# Shaping a minibinder against a Burkholderiales alpha/beta hydrolase

The target is an alpha/beta hydrolase fold family protein from Burkholderiales.

Target sequence: MDISSNPSNQIATAPSARRAPPSEHLLTLLRAGLRISQIMPPDWATRVAARLFCTPIPSKLASRHFSPPAGVRIESLPFEQASLTLYHWPAAENAPQLLMTHGWGGWGLQLVTLAEALGAAGWAVVLIDQPAHGRSAAWRSTLPQFARALNYAAARLGRVQAVVGHSMGGAAACIAAANGLALRKLILISAPISMIQVTHEYATTFGLREKLRASMVSYLEGREGMVFERMDAIHTAPRINASTLVVHDREDAIVPYSAAQTLIENLPDAQLLETSGLGHRRVLKDPGVIHAVMQFLGPAS

Starting binder: MSWKDAKKNPKKFYKEFMKEFTSIFKDNPDDDDLQEEFIDKFMPKSADPEYRRDFRKIVDTLRKSKEAFDLFRAIMADL

Here is the predicted structure of the unmutated complex.
């Protein structure tokens, strides 16, 4: 999760007095709660762990302070037991549409720098706040729900030709494209490839014992419709027909660079843009990355 | 309702915790003495010191942050 990635925070805002960021207080609370839960009955502990795993943090709390640039139209759509918030950049009447999604715990406006550049190039750019993220309703979501949200938004928009997905949003875009979302171009930025690995990283972050992690996975597969192995890139990527650009920084501490190598090995039609020194999130704002994405997409037809 | 009851019926413990927490700290969010009385009631001094420290961190965070309180309720509701 990245509450420090707001591009305007270093220029437009100067917090005069700040204690630990809100995410550190919340992390302390949640770690303490999970440690206590692990000595409760196992079914209770499993449900608590599963609820937290599906609760994006700090998304709603961090995103409240950001507004779209002038001229961007905000649209709210009902979706399942949640909502989707779409941010529409101004565009010519029949401009091709480009849909962009953030990752877990993020929000759509994290992608604003790229959206501005692509909108200026003539794309009808749309950013999405996924369920339970940003301005979208609900408290919990899942990777399959992210993928369903992309399909729903694309169907409502009608002219989506390309998708940009950051981090978990990239994994969702892969699932959608593998399961029938027709795209000409797909751009995956810092995308993870294994949900099982994500559960191990979650367990490390929150101090789950392995038995509880495994019980949580089984619970989620049975109740939330998550089939973890089937969501992995080795199963989705071979079925993606879109021309794909994979962007990944060699020094990404959140998603290892080997994820990009696996994607390239399994995508039928892919190019790799390797960066260094940018990490998991600065790639979204890097002028070189933005230029490469624009070159890959070509002129808006 | 105390820690020993939590292991037998965590749902009931959670409900009593939230009911009393809200009752006490709605009008007294900054009262450290009431916090210690609350902690002693639900997690007595005889409890494992590590879990008591965790419990104190939870109560302190929930008392001082509406955002943390709302998130905690969202996670724990209807378990």
């Amino acid at each position: 999760m990245d509450i420090s990635s707001n591009p305007s925070n270093q220029i437009a805002t100067a917090p005069s007095a700040r204690r630990a960021p809100p995410s550190e207080h919340l992390l302390t609370l949640l770690r303490a709660g999970l440690r206590i839960s692990q000595i409760m009955p196992p079914d209770w502990a499993t449900r608590v762990a599963a609820r937290l795993f599906c609760t994006p943090i700090p998304s709603k709390l961090a995103s409240r302070h950001f507004s779209p640039p002038a001229g961007v139209r905000i649209e709210s759509l009902p979706f399942e037991q949640a909502s989707l918030t779409l941010y529409h950049w101004p565009a010519a009447e029949n401009a091709p549409q480009l849909l962009m999604t953030h990752g877990w715990g993020g929000w759509g406006l994290q992608l604003v720098t790229l959206a501005e550049a692509l909108g200026a190039a003539g794309w009808a750019v749309v950013l999405i706040d996924q369920p339970a993220h940003g301005r979208s309703a609900a408290w919990r979501s899942t990777l399959p729900q992210f993928a369903r949200a992309l399909n729903y938004a694309a169907a409502r928009l009608g002219r989506v030709q390309a998708v940009v997905g950051h981090s978990m949003g990239g994994a969702a875009a892969c699932i959608a494209a593998a399961n029938g979302l027709a795209l000409r171009k797909l751009i995956l930025i810092s995308a993870p490839i294994s949900m099982i690995q994500v559960t191990h990283e979650y367990a490390t972050t929150f101090g789950l014992r392995e038995k509880l992690r495994a019980s949580m996975v089984s619970y989620l597969e049975g109740r939330e419709g998550m089939v973890f192995e089937r969501m992995d890139a080795i199963h989705t990527a071979p079925r993606i027909n879109a021309s794909t650009l994979v962007v990944h920084d060699r020094e990404d501490a959140i998603v290892p660079y080997s994820a990009a190598q696996t994607l390239i090995e399994n995508l039928p039609d892919a190019q790799l843009l390797e960066t260094s020194g940018l990490g998991h999130r600065r790639v979204l704002k890097d002028p070189g990355v933005i230029h490469a994405v624009m070159q890959f997409l070509g002129p808006a037809s | 309702m105390s820690w020993k009851d939590a292991k037998k019926n965590p749902k009931k413990f959670y409900k009593e915790f939230m009911k009393e927490f809200t009752s006490i700290f709605k009008d007294n969010p900054d009262d450290d003495d009431l916090q210690e009385e609350f902690i002693d009631k639900f997690m007595p001094k005889s409890a494992d010191p590590e879990y008591r420290r965790d419990f104190r961190k939870i109560v302190d965070t929930l008392r001082k942050s509406k955002e943390a309180f709302d998130l905690f309720r969202a996670i724990m509701a209807d378990l």

Every structure and binding effect described here is predicted by computer rather than measured.

## Helices 4 and 5 against the target's arginines

We begin with A to S at binder position 74, where the helix 5 alanine rests on target W139 and its backbone hydrogen-bonds to target R140. When serine is introduced, the predicted complex is about as tight as before. S74 keeps both contacts and adds a hydrogen bond to R140, which perhaps only replaces one to water. The starting binder remains the working design.

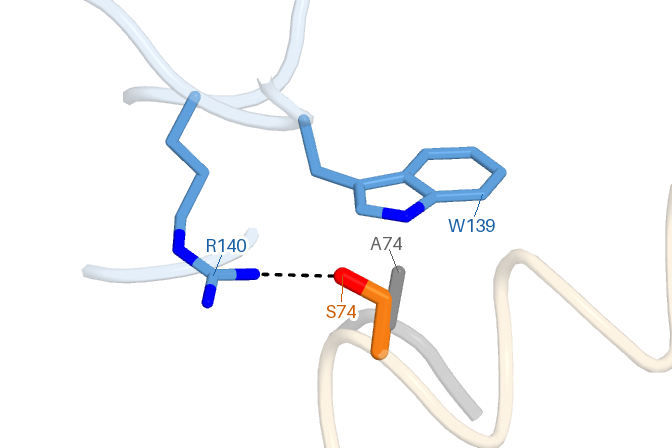
A to S at position 74 beside target W139 and R140, with the old side chain gray, the new one orange and target residues blue. These views use one predicted model apiece and draw its polar contacts as dashes; the text follows the consensus of the predictions, so the two can differ.

Next door comes R to K at position 73, where arginine has no lasting contact with the target. Predicted affinity turns out essentially unchanged. Lysine has no partner either and preserves the charge, which probably explains the result. R73 stays.

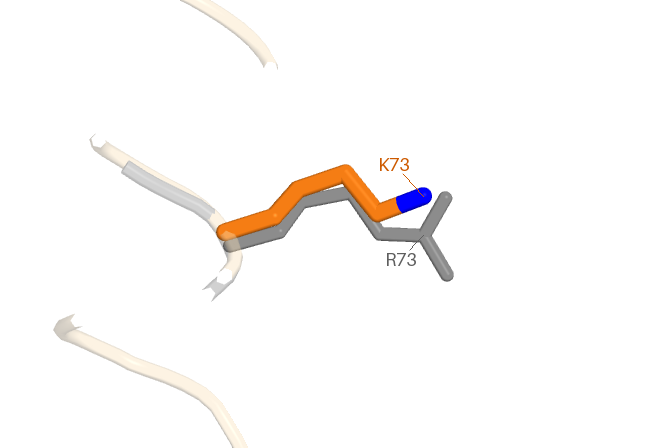
R to K at position 73, with no target residue near enough to draw.

On helix 4, D to V at position 54 replaces an aspartate that touches target A32 and I36 and forms a salt bridge with target R35. The model says this weakens the interface. Valine still meets A32 and I36 but loses R35, while binder F55 and L62 slip off target I36 and L29. The lost charge pair is a likely cause, and D54 stays.

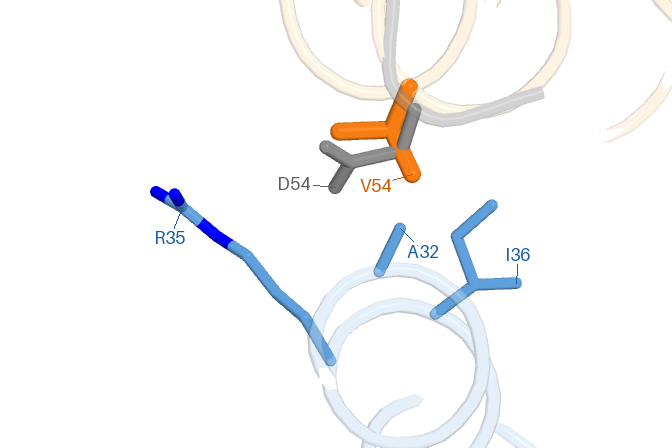
D to V at position 54, with target A32, R35 and I36.

The next step combines K to G at position 57 with A to G at position 74. The lysine touches target T28 and sits near the like-charged R35; the alanine lies on target W139. Against the target, the pair makes for a worse predicted binder and is dropped. Both side-chain contacts vanish, although the backbone bond to target R140 survives. Glycine also tends to destabilize helices, but neither change can be blamed separately.

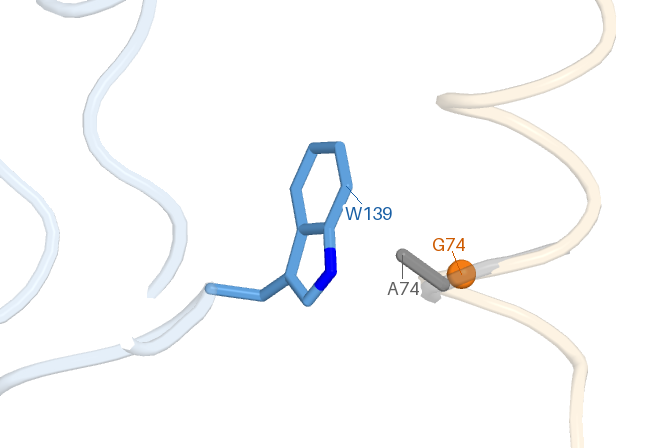
A to G at position 74, with target W139.

Now take Y to D at position 51, whose ring leans on target I39. When aspartate is introduced, the modelled complex is weaker. D51 gains a salt bridge to target R35 but gives up I39, and binder F55 loses target I36. A new charge pair apparently cannot repay the lost nonpolar packing, so Y51 stays.

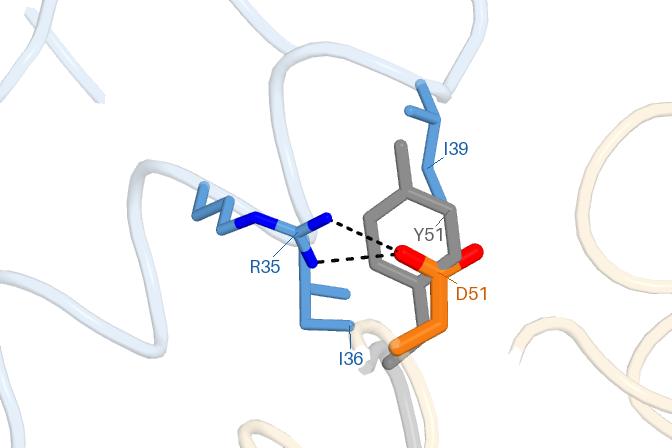
Y to D at position 51, with target R35, I36 and I39.

## Around target W44 and R35

In helix 2, P to V at position 10 removes a ring that sits against target P41 and W44. Computed affinity turns out far lower, and the change is discarded. The binder can no longer be placed reliably on the target, so there are no new contacts to interpret.

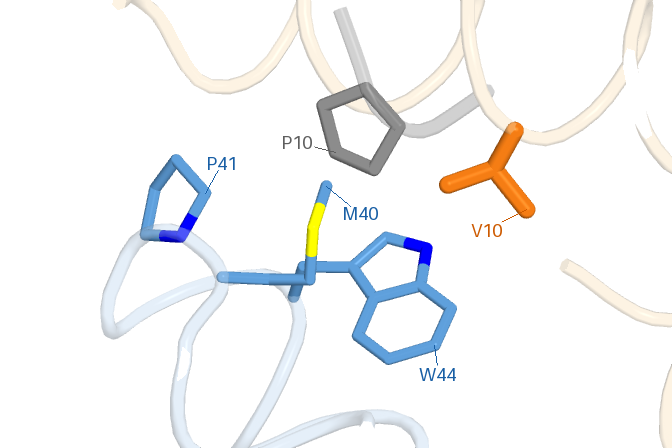
P to V at position 10, with target M40, P41 and W44.

P to Q at position 10 offers the same two target residues a flexible, polar side chain. The model says this weakens the interface. Glutamine keeps both contacts and adds target M40, although binder L79 loses target V48. Proline, which stays, may matter for its rigid shape as well as for what it touches.

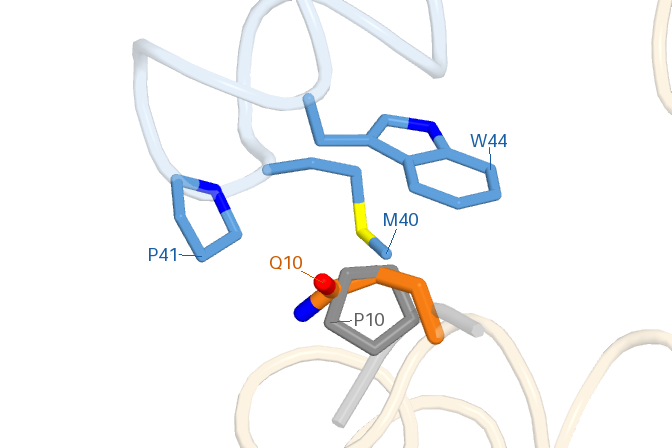
P to Q at position 10, with target M40, P41 and W44.

Back on helix 4, E to Y at position 50 replaces another salt-bridge partner of target R35. This makes for a roughly unchanged binder in the prediction. Tyrosine only grazes R35, suggesting that this particular bridge contributes little. The working design keeps E50.

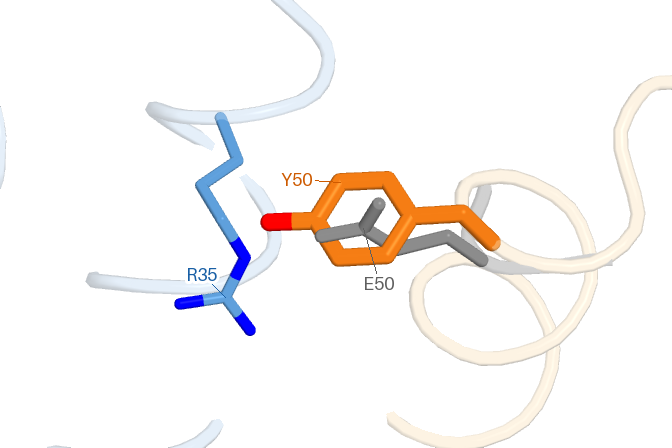
E to Y at position 50, with target R35.

P to W at position 10 puts a large aromatic where proline meets target P41 and W44. With tryptophan in place, the predicted complex is weaker. W10 touches only W44, and binder A6 loses target M40. As with valine and glutamine, the likely trouble is the loss of proline's compact, constrained geometry. P10 stays.

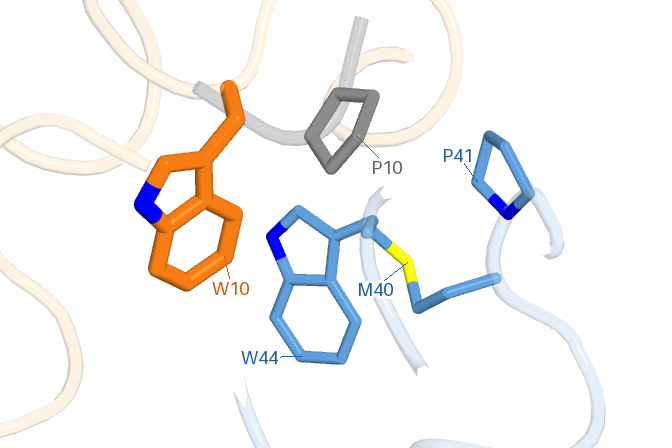
P to W at position 10, with target M40, P41 and W44.

## The binder's tail and target R51

This step pairs D to S at position 54 with I to N at position 75. The aspartate contacts target A32, R35 and I36, and the isoleucine's backbone bonds to target R51. Predicted affinity comes out about the same. S54 loses R35, while N75 keeps the backbone bond, touches target L52 and hydrogen-bonds to target T55 and R140. A gain may be cancelling a loss, but neither change is tested alone, and neither is kept.

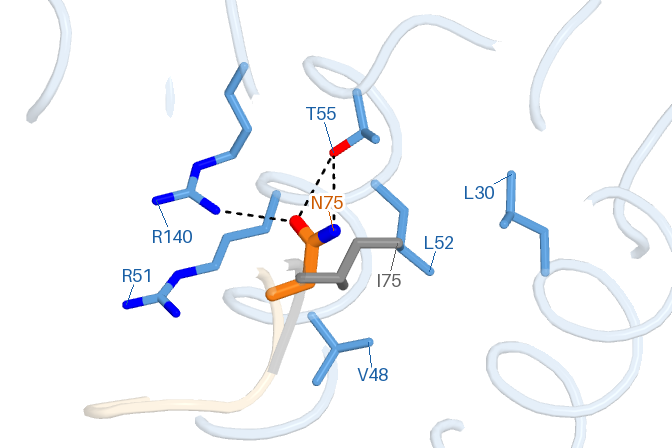
I to N at position 75, with target L30, V48, R51, L52, T55 and R140.

A to D at position 77 alters a loop residue whose backbone also bonds to target R51. The model says this strengthens the interface. D77 retains that bond, and binder D78 adds another from its own backbone. No salt bridge appears, but extra negative charge plausibly helps the tail settle beside the target's arginines. D77 joins the working design.

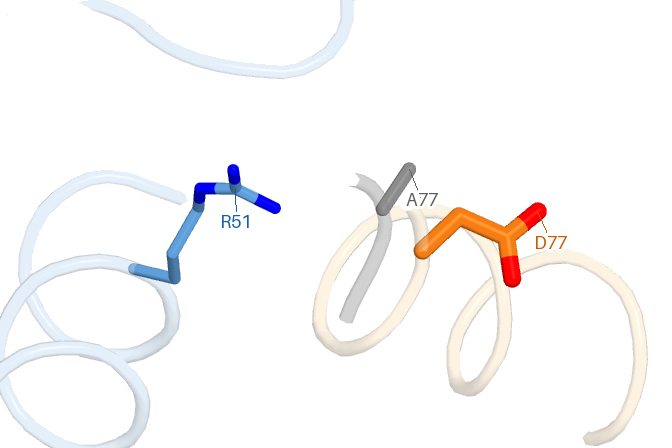
A to D at position 77, with target R51.

## Along the target helix from L26 to I39

I to L at position 58 reshapes a side chain lying on target L29 and A32. Against the target, this makes for a worse predicted binder than the new working design. Leucine reaches only L29, probably because it branches farther from the backbone and fills the space differently. I58 stays.

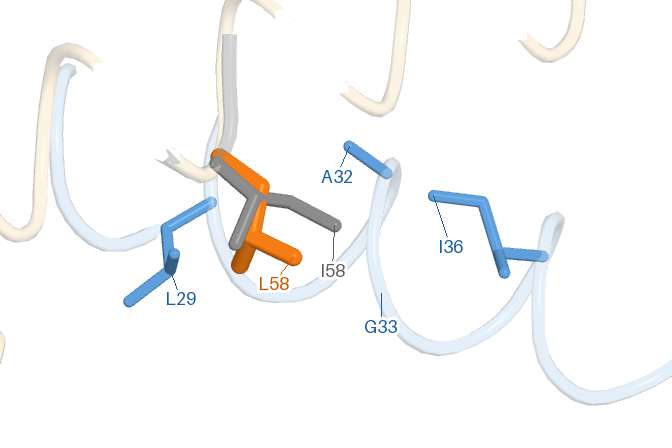
I to L at position 58, with target L29, A32, G33 and I36.

In helix 1, W to F at position 3 shrinks a ring system that now covers target I36, I39 and M40. When phenylalanine is introduced, the computed complex is hardly different. It reaches the same residues, so a smaller aromatic seems sufficient. The working design retains W3.

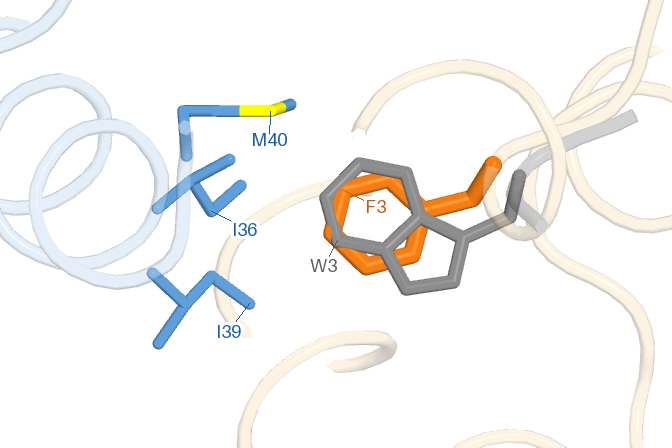
W to F at position 3, with target I36, I39 and M40.

Next, D to W at position 54 comes with L to Y at position 62. The aspartate bridges to target R35 beside A32 and I36, and the leucine touches target L29. Predicted affinity turns out far lower. W54 spreads over target R31, A32, R35 and I36 without a salt bridge, Y62 finds no steady partner, and helix 5 loses contacts with target I57, L61 and W139. The combined bulk may shift the whole binder. Both changes are dropped.

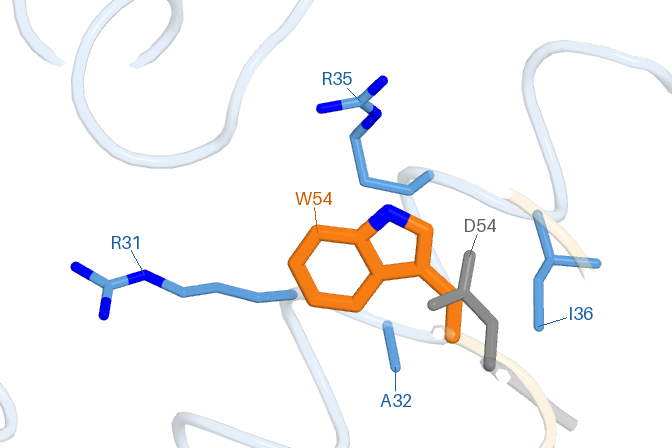
D to W at position 54, with target R31, A32, R35 and I36.

Another pair is T to I at position 61 and E to D at position 67. The threonine touches target L29, and the glutamate touches target L61. The model says the pair strengthens the interface. Binder I61 covers target T28 and L29, while D67 keeps its contact and gains a salt bridge to target R64. Binder L71 also picks up target L30, though binder K57 leaves T28. Better nonpolar packing, the charge pair or both could be responsible. Both changes enter the working design.

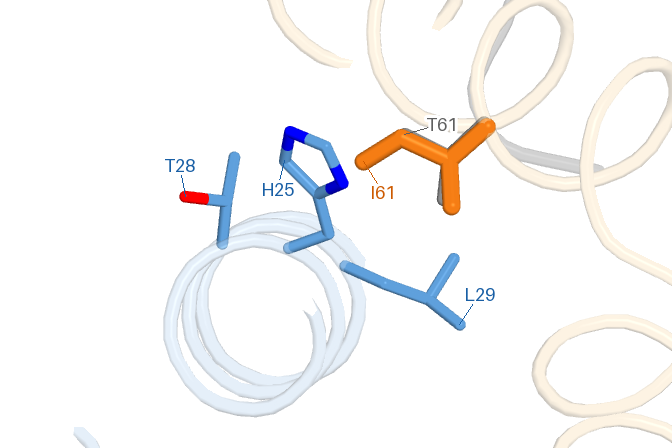
T to I at position 61, with target H25, T28 and L29.

L to I at position 71 alters a leucine nestled among target L26, L30, I57 and W139. This makes for a binder of much the same predicted strength. Isoleucine trades target L30 for target L61, apparently an even exchange, and L71 stays.

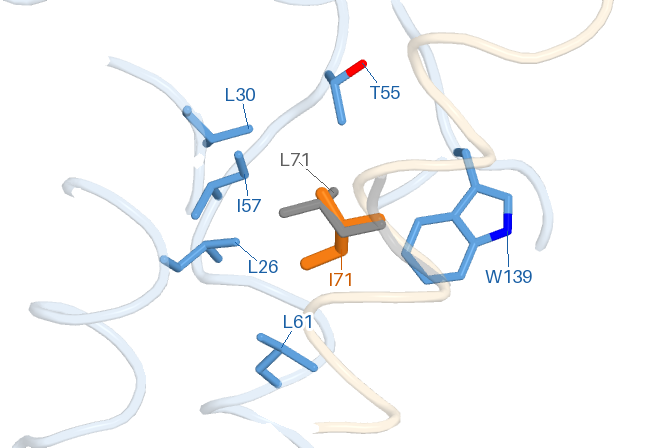
L to I at position 71, with target L26, L30, T55, I57, L61 and W139.

## The interface as a whole

The best design carries T to I at position 61, E to D at position 67 and A to D at position 77. It is predicted to bind far better than the start, with a confidently modelled interface.

Final binder: MSWKDAKKNPKKFYKEFMKEFTSIFKDNPDDDDLQEEFIDKFMPKSADPEYRRDFRKIVDILRKSKDAFDLFRAIMDDL

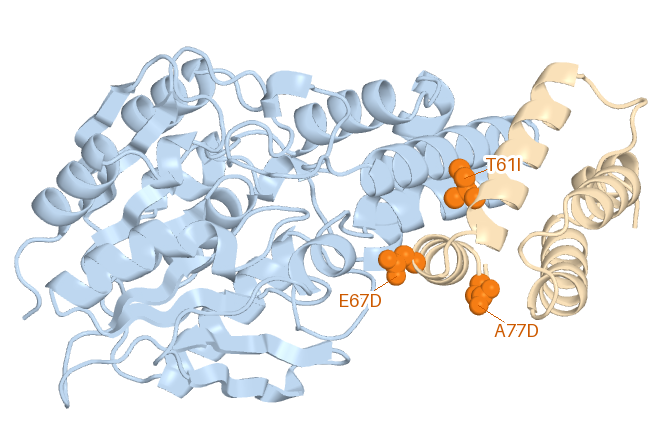
The final complex, with the target pale blue, the binder pale orange and side chains that differ from the start as orange spheres.

The predictions favor a close-fitting nonpolar face along the target's L26 to M40 stretch. The binder supplies it with aromatics at positions 3 and 51, isoleucine at 58 and 61, and leucine or isoleucine at 71. Proline at position 10, against target P41 and W44, outperforms every replacement tried.

Around that face, they favor aspartates near target arginines: binder position 54 by R35, 77 by R51 and 67 by R64, the last tested only together with I61. Extra polar contacts do not automatically help, as S74 and D51 show.

The predictions argue against replacing binder P10, trading Y51 for an acid, or putting valine at 54 or leucine at 58. They also disfavor paired glycines at 57 and 74, and paired bulky aromatics at 54 and 62.